User: How can an antibody grip a largely helical surface where exposed leucines and valines sit among charged side chains? The target is a 4'-phosphopantetheinyl transferase superfamily protein from Leucobacter.

Target sequence: MADYLLHHVCGAPAGYDHIGRPIHPTGAGASASHDGVWVVAATARYAIGVDVVAIDRASSIPNSAFDALELTRIGKVVTSEAQLLKARIWAAKEAHLKRLGIGLLRHPGTIVSSPSARHIRILDGNDSSCVALQSLDASHILAVTVLDENTGVQLLEYTAPIDARRYLARTRYSAPERT

Starting antibody Fv: VH: EVQLQQSGPELVKPGASVKMSCKASGYTFTDTGMHWVKQKPGQGLEWIGYIDPEYDFIKYNEKFKGKATLTSDKSSSTAYMELSSLTSEDSAVYYCARFSGDGYWGQGTLVTVSA VL: DIVMTQSPATLSVTPGDRVSLSCRASQSISSDLHWYRQKSHESPRLLIKYASTRISGIPSRFSGSGSGSDFTLSINSVEPEDVGVYYCQNVFRIATTFGSGTKLEIK

Structure prediction before any mutation:
Amino acid sequence: MADYLLHHVCGAPAGYDHIGRPIHPTGAGASASHDGVWVVAATARYAIGVDVVAIDRASSIPNSAFDALELTRIGKVVTSEAQLLKARIWAAKEAHLKRLGIGLLRHPGTIVSSPSARHIRILDGNDSSCVALQSLDASHILAVTVLDENTGVQLLEYTAPIDARRYLARTRYSAPERT
Amino acid sequence: EVQLQQSGPELVKPGASVKMSCKASGYTFTDTGMHWVKQKPGQGLEWIGYIDPEYDFIKYNEKFKGKATLTSDKSSSTAYMELSSLTSEDSAVYYCARFSGDGYWGQGTLVTVSA
Amino acid sequence: DIVMTQSPATLSVTPGDRVSLSCRASQSISSDLHWYRQKSHESPRLLIKYASTRISGIPSRFSGSGSGSDFTLSINSVEPEDVGVYYCQNVFRIATTFGSGTKLEIK
Repeated sequence: MADYLLHHVCGAPAGYDHIGRPIHPTGAGASASHDGVWVVAATARYAIGVDVVAIDRASSIPNSAFDALELTRIGKVVTSEAQLLKARIWAAKEAHLKRLGIGLLRHPGTIVSSPSARHIRILDGNDSSCVALQSLDASHILAVTVLDENTGVQLLEYTAPIDARRYLARTRYSAPERT
Repeated sequence: EVQLQQSGPELVKPGASVKMSCKASGYTFTDTGMHWVKQKPGQGLEWIGYIDPEYDFIKYNEKFKGKATLTSDKSSSTAYMELSSLTSEDSAVYYCARFSGDGYWGQGTLVTVSA
Repeated sequence: DIVMTQSPATLSVTPGDRVSLSCRASQSISSDLHWYRQKSHESPRLLIKYASTRISGIPSRFSGSGSGSDFTLSINSVEPEDVGVYYCQNVFRIATTFGSGTKLEIK
């Protein structure tokens, strides 16, 4: 399913690297994810990661995926709000790891999140990502890595003729704000 | 002491909009989300929506999508709700609330929509 | 949506009576249930969080029990100041829902 969407947004069949990460046919960035009815693919002129997470599945995310400060904030809110926070932080960390192409080689509990406005900054040793977050529907969070907080994200929704799945694709780079 | 101080009562005409405020004090505003709840006279409590001021993340009750708009301002520790295209069905007391910790509610903002 | 069903709708009592208020959820919500009392012309006041944890400053005559889908608020010896409407609330989901309320009145 993600292969189909990657083909559409890349304009040609996507390749894959040695760990299964999508490669844009022109050498630009590509990433894909799915959860539930959502299948998402993203492309950019730079390395990109995308993740989609069902909020109700956040209870299955182990506490070891979060650092001490994140766990403290999660512990200050009611159960339902904790699930939302876990889903957002987890999706951002996954998008970051996908951008780097190092998935299972880095433990998410050692990665630090720093929230701002509609974004989360992910700090991971000498690596960092700016991750844009938004709600796709009542139950899913989309995370996509961007260059900075001023980078726009363009969503293009496709409906496949043979199923009712909702497809989202593509980030668009915007020039940094000059103020 | 935790307080949620809401803006004063509003008397408005059908078709107008109203924007109300909820100023938080006595806790770190971004530590927990803010909920909004409607109560028509003599009736129960109906959840409108939620805003997480840290991430500016918003979730609405489907019944209130297009009716209510939630925003917040971290620098003033204030949450806002705007109600649009008002009708007599919108006449109610509107509460802001946090459900975390020992639970806190604002005093309510009475909105009266009168022709 | 998780439906919260409260019973009875109205409870008329004499001061000193022991009373129990019922709240049933349409699906299991673990212990993610809050109880409120709302007096006339006031905002709701939290009495019990997470089914059984009494809020600081709430008299010991109030207690909560239950888990899963069936919950009870008990008042061991009703006092005149306990008059009001009692609501249960599902905090299992961020799209929270309230019961229709139980009105407690003094004969």

Model: It has to cover the hydrophobic groups while giving nearby charges water or a partner. All structures and outcomes here are computed, not measured. H: and L: mark the heavy and light chains, each numbered sequentially, and residues without a prefix are the target's.

Initially, the heavy chain's first loop hydrogen-bonds to Glu81, while its second lays aromatic rings on Leu84 and Leu85. Heavy-chain aspartates pair with Arg73, Lys76 and Arg118, and the light chain meets Thr79 and Ser80.

User: Is the first mutation, H:Asp56 to Ser, a downgrade from the starting design?

Model: Yes, a predicted downgrade. In CDR-H2, the aspartate lies against Arg118 and forms a salt bridge. Serine is shorter and neutral, so losing that pairing may explain why the variant cannot be placed confidently.

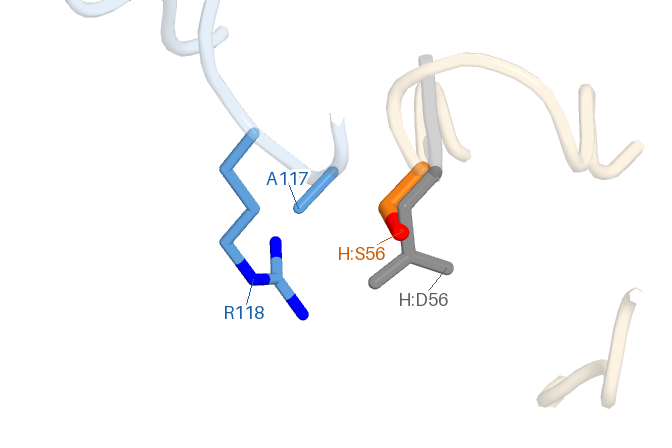
H:Asp56 to Ser, overlaid on the earlier pose near Ala117 and Arg118, with the old side chain gray, the new orange and target residues blue. Dashes in these pictures mark polar contacts in a single prediction; the text counts only contacts that most of the models share.

User: Which direction does binding move with H:Asp31 to Asn?

Model: Downward, by prediction. This CDR-H1 aspartate forms a salt bridge with Lys76. Asparagine keeps the shape without the charge and yields no reliable pose, suggesting that the charge matters in the starting arrangement.

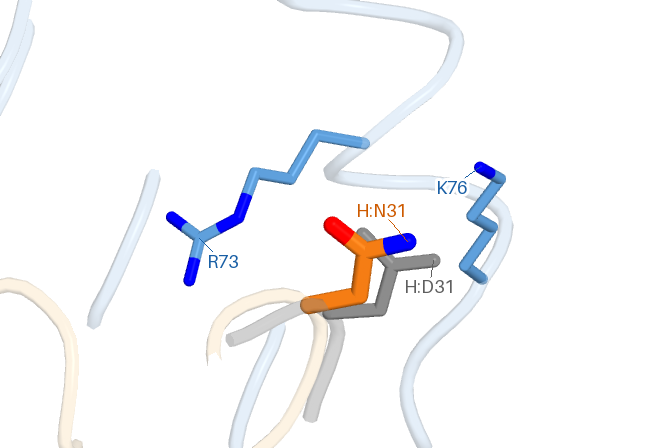
H:Asp31 to Asn, overlaid on the earlier pose near Arg73 and Lys76.

User: How does H:Phe99 to Tyr alter the interaction?

Model: The modelled interaction is diminished. The CDR-H3 phenylalanine only grazes Val78, and the tyrosine variant's placement is uncertain. So light a contact does not explain the loss.

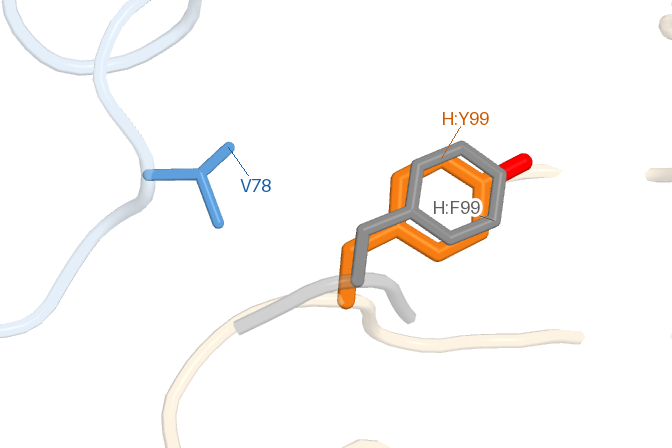
H:Phe99 to Tyr beside Val78.

User: Should H:Gly101 to Glu count as a downgrade?

Model: No, a predicted upgrade, and it becomes the running best. The CDR-H3 glycine has no lasting target contact, whereas glutamate reaches Lys76. Their opposite charges may help, though only packing appears.

Elsewhere, H:Asp52 gains a salt bridge to Arg88, H:Tyr55 meets Leu133 and H:Phe57 meets Ile55. H:Asp31 lets go of Lys76, and H:Thr30 of Arg73, so the benefit may reflect a wider resettling.

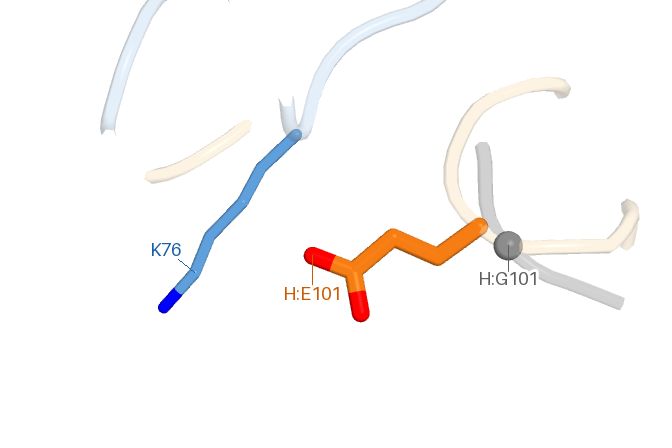
H:Gly101 to Glu beside Lys76.

User: Which way does binding go with H:His35 to Arg?

Model: Sharply downward in the prediction. This CDR-H1 histidine lightly touches Glu81 in the running best. Arginine offers a complementary charge, yet no dependable pose emerges, perhaps because it is too long for the space.

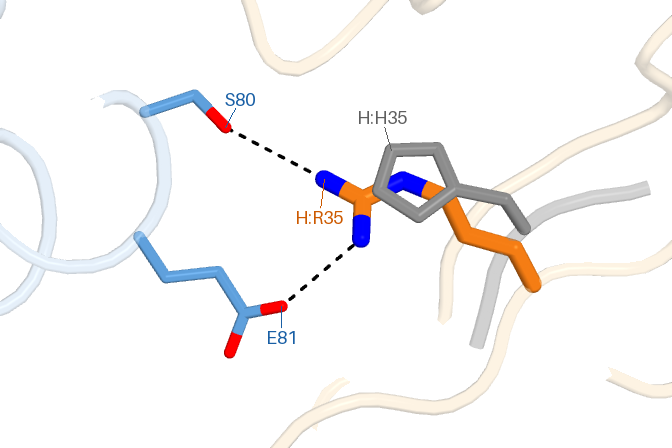
H:His35 to Arg near Ser80 and Glu81.

User: State how H:Asp56 to Tyr alters the interaction.

Model: It is predicted to be greatly diminished. Tyrosine cannot keep the salt bridge to Arg118, and the binding arrangement becomes uncertain. Small and large neutral replacements both lose ground, which points to the missing charge.

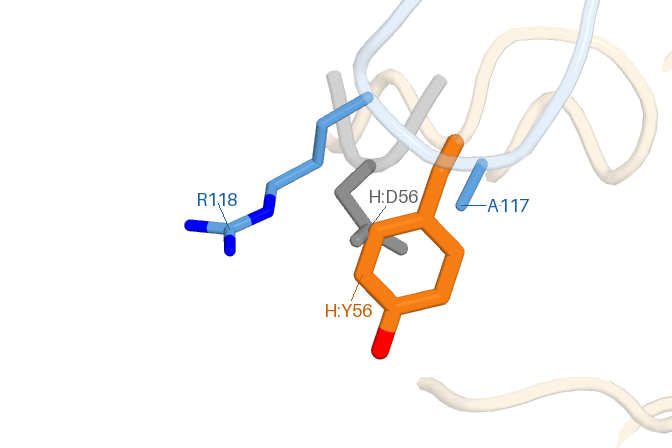
H:Asp56 to Tyr near Ala117 and Arg118.

User: Is H:Asp52 to Trp a downgrade from the running best?

Model: No, a large predicted upgrade, and it is carried forward. This CDR-H2 position trades its Arg88 salt bridge for packing against Glu81, Leu84 and Leu85. The broad indole ring probably shields the leucines from water as a small carboxylate cannot.

H:Tyr50 also gains a hydrogen bond to Glu81, H:Tyr55 shifts from Leu133 to Leu85, and L:Arg93 meets the target's Asp56. H:Glu101 loses its Lys76 contact.

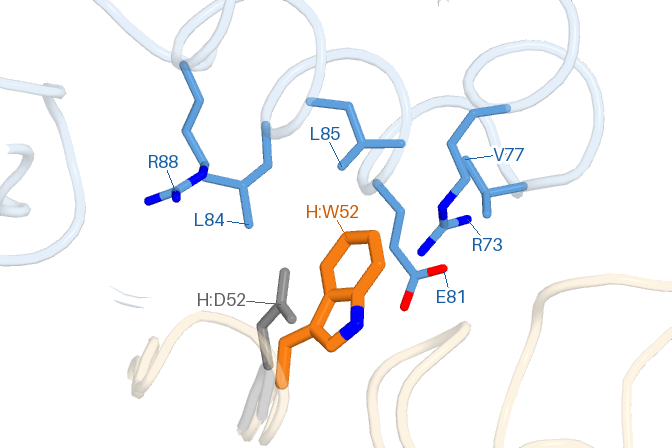
H:Asp52 to Trp among Arg73, Val77, Glu81, Leu84, Leu85 and Arg88.

User: Where does binding move with L:Asp32 to Thr?

Model: Nowhere; predicted binding stays flat, so the aspartate remains. In CDR-L1, it packs against Thr79 and hydrogen-bonds to it. Threonine keeps only the packing, but L:Tyr50 picks up a hydrogen bond to Thr79, which may compensate.

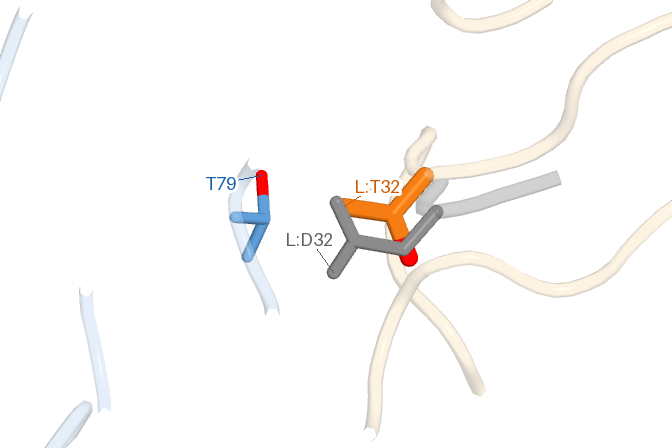
L:Asp32 to Thr beside Thr79.

User: What does H:Thr32 to Met do to the interaction?

Model: It leaves the computed interaction essentially unaltered and is not kept. The CDR-H1 threonine hydrogen-bonds to Glu81, while methionine just brushes Lys76, Val77 and Glu81. That bond appears dispensable here.

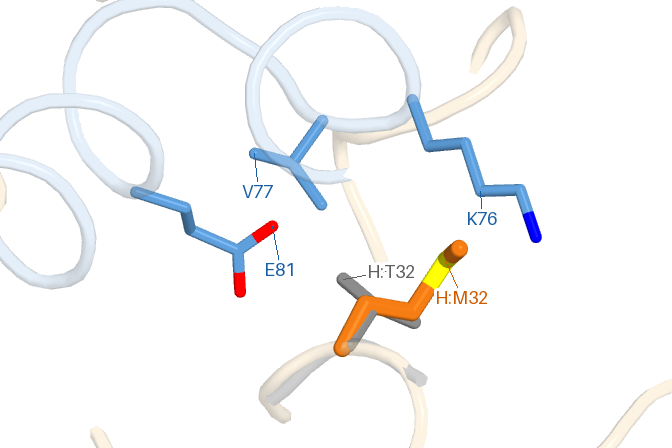
H:Thr32 to Met near Lys76, Val77 and Glu81.

User: Would H:Gly33 to Arg be a downgrade?

Model: Yes, a large one by prediction. This CDR-H1 glycine hydrogen-bonds to Glu81 through its backbone, and the arginine variant finds no convincing placement. A long side chain probably blocks that close approach, despite its favorable charge.

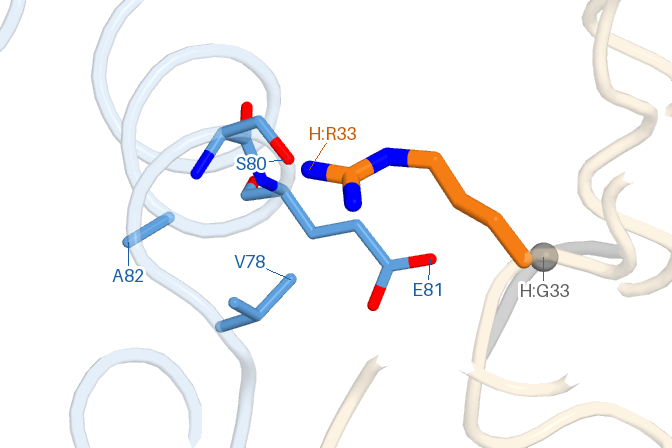
H:Gly33 to Arg, overlaid on the earlier pose near Val78, Ser80, Glu81 and Ala82.

User: In which direction does H:Thr32 to Leu take binding?

Model: Downward, as modelled. Leucine gives up the Glu81 hydrogen bond and only skims Val77 and Glu81. Methionine loses the same bond without penalty, so the contacts leave the difference unexplained. Branched leucine may fit less easily than flexible methionine.

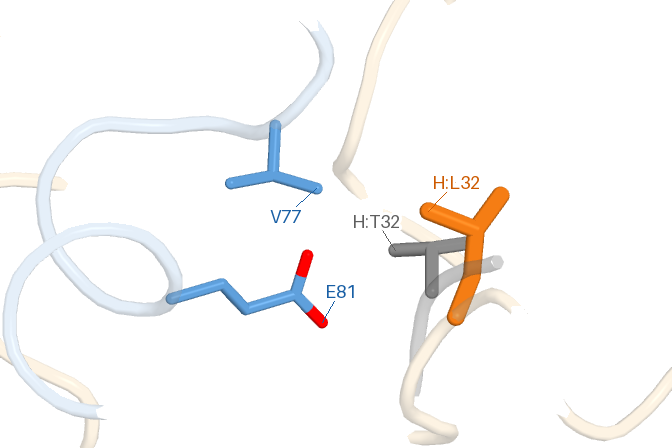
H:Thr32 to Leu near Val77 and Glu81.

User: How does L:Phe92 to Tyr change the interaction?

Model: The predicted interaction is about the same, and phenylalanine stays. Either ring in this CDR-L3 position makes only glancing contact with Thr79, Ser80 and Gln83. The added hydroxyl finds no evident partner.

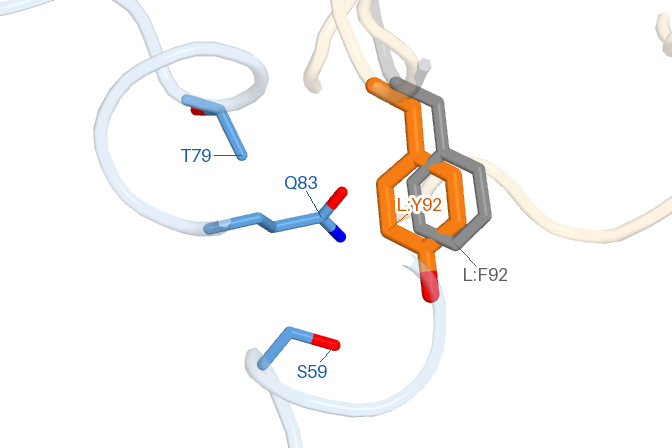
L:Phe92 to Tyr near Ser59, Thr79 and Gln83.

User: Should L:Ile94 to Thr be considered a downgrade?

Model: No, a predicted upgrade, giving a new running best. The CDR-L3 isoleucine packs against Ser80 and Leu84. Threonine instead rests against the target's Asp56 and hydrogen-bonds to it through both side chain and backbone. A small hydroxyl donor plausibly suits that carboxylate better than a hydrocarbon does.

H:His35 also gains a hydrogen bond to Glu81, H:Trp52 reaches Val77 and H:Tyr55 meets Leu84. In exchange, H:Thr32 and H:Tyr50 lose their hydrogen bonds to Glu81, and L:Arg93 loses a salt bridge to the target's Asp56.

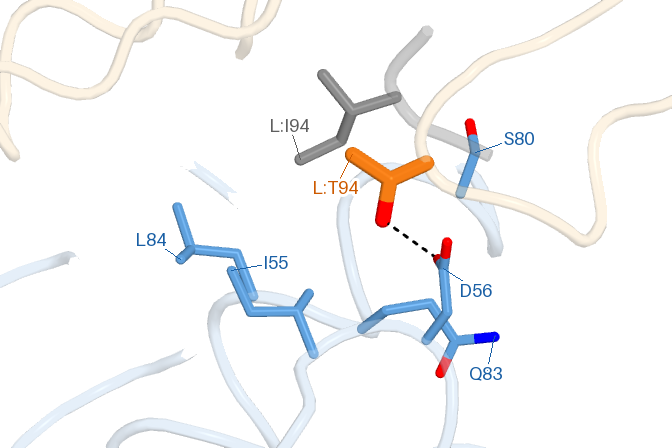
L:Ile94 to Thr among the target's Ile55, Asp56, Ser80, Gln83 and Leu84.

User: Which way does L:Val91 to Thr move binding?

Model: Neither way in the prediction, so valine is retained. Both residues in this CDR-L3 position pack against Val78 and make a backbone-to-backbone hydrogen bond with Ser80. Threonine adds packing on Ser80 and hydrogen bonds to Thr79, which may merely replace bonds to water. H:Phe99 and L:Tyr50 gain packing on Val78 and Thr79 respectively, while H:Lys59 loses its packing on Ala138.

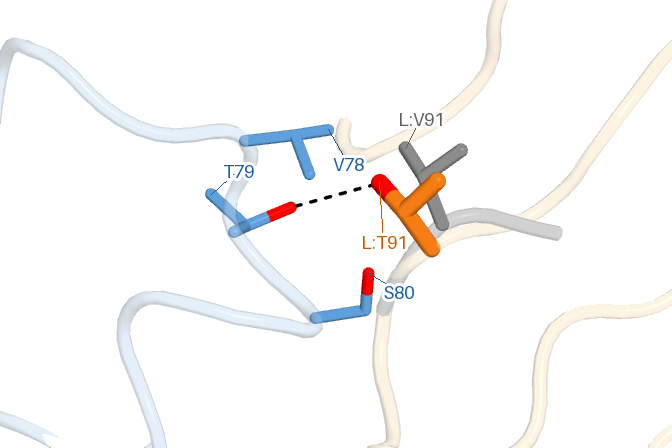
L:Val91 to Thr beside Val78, Thr79 and Ser80.

User: State how H:Phe57 to Tyr affects the interaction.

Model: It leaves the modelled interaction much as it is, and is not adopted. Either CDR-H2 ring lies against Ile55, Leu84, Ser135 and Ala138. Tyrosine adds a hydrogen bond to the Ala138 backbone, but H:Lys59 loses its own bond and packing there, apparently an even trade.

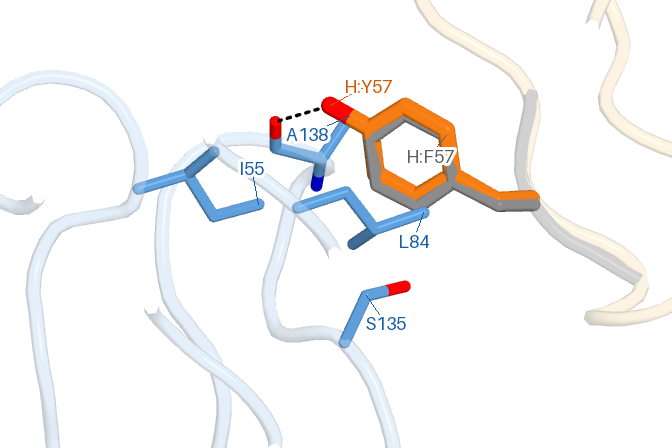
H:Phe57 to Tyr among Ile55, Leu84, Ser135 and Ala138.

User: Which design is best overall?

Model: The one combining H:Gly101 to Glu, H:Asp52 to Trp and L:Ile94 to Thr. It is predicted to bind far better than the start, with a confidently modelled interface.

Its sequence: VH: EVQLQQSGPELVKPGASVKMSCKASGYTFTDTGMHWVKQKPGQGLEWIGYIWPEYDFIKYNEKFKGKATLTSDKSSSTAYMELSSLTSEDSAVYYCARFSEDGYWGQGTLVTVSA VL: DIVMTQSPATLSVTPGDRVSLSCRASQSISSDLHWYRQKSHESPRLLIKYASTRISGIPSRFSGSGSGSDFTLSINSVEPEDVGVYYCQNVFRTATTFGSGTKLEIK

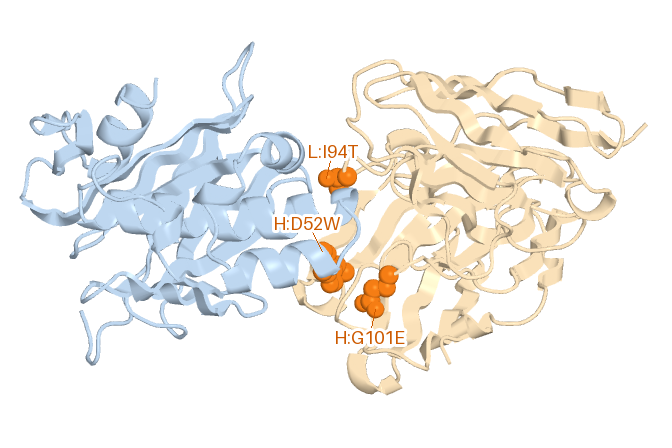
The whole final complex, with the target pale blue, the binder pale orange and side chains that differ from the start as orange spheres.

User: What does this target want from a binder?

Model: The predictions favor aromatic cover for its hydrophobic patch: H:Trp52 over Val77, Leu84 and Leu85, H:Tyr55 alongside, and H:Phe57 or its tyrosine counterpart reaching Ile55. They favor compact hydrogen-bond donors at its acidic groups, with the H:Gly33 backbone, H:His35 and H:Ser100 serving Glu81, and L:Thr94 serving the target's Asp56.

L:Asp32, L:Tyr50 and L:Val91 hold the stretch from Val78 to Ser80, where an extra hydroxyl brings no predicted gain. H:Glu101 is favored over glycine, although its direct contact does not persist.

The predictions argue against arginine at H:Gly33 or H:His35, leucine at H:Thr32 and tyrosine at H:Phe99. They also discourage neutral replacements for H:Asp31 and H:Asp56, though those are tested only in earlier designs and neither salt bridge appears in the final interface. Overall, fit seems to count for more than simply adding an opposite charge or another hydrogen bond.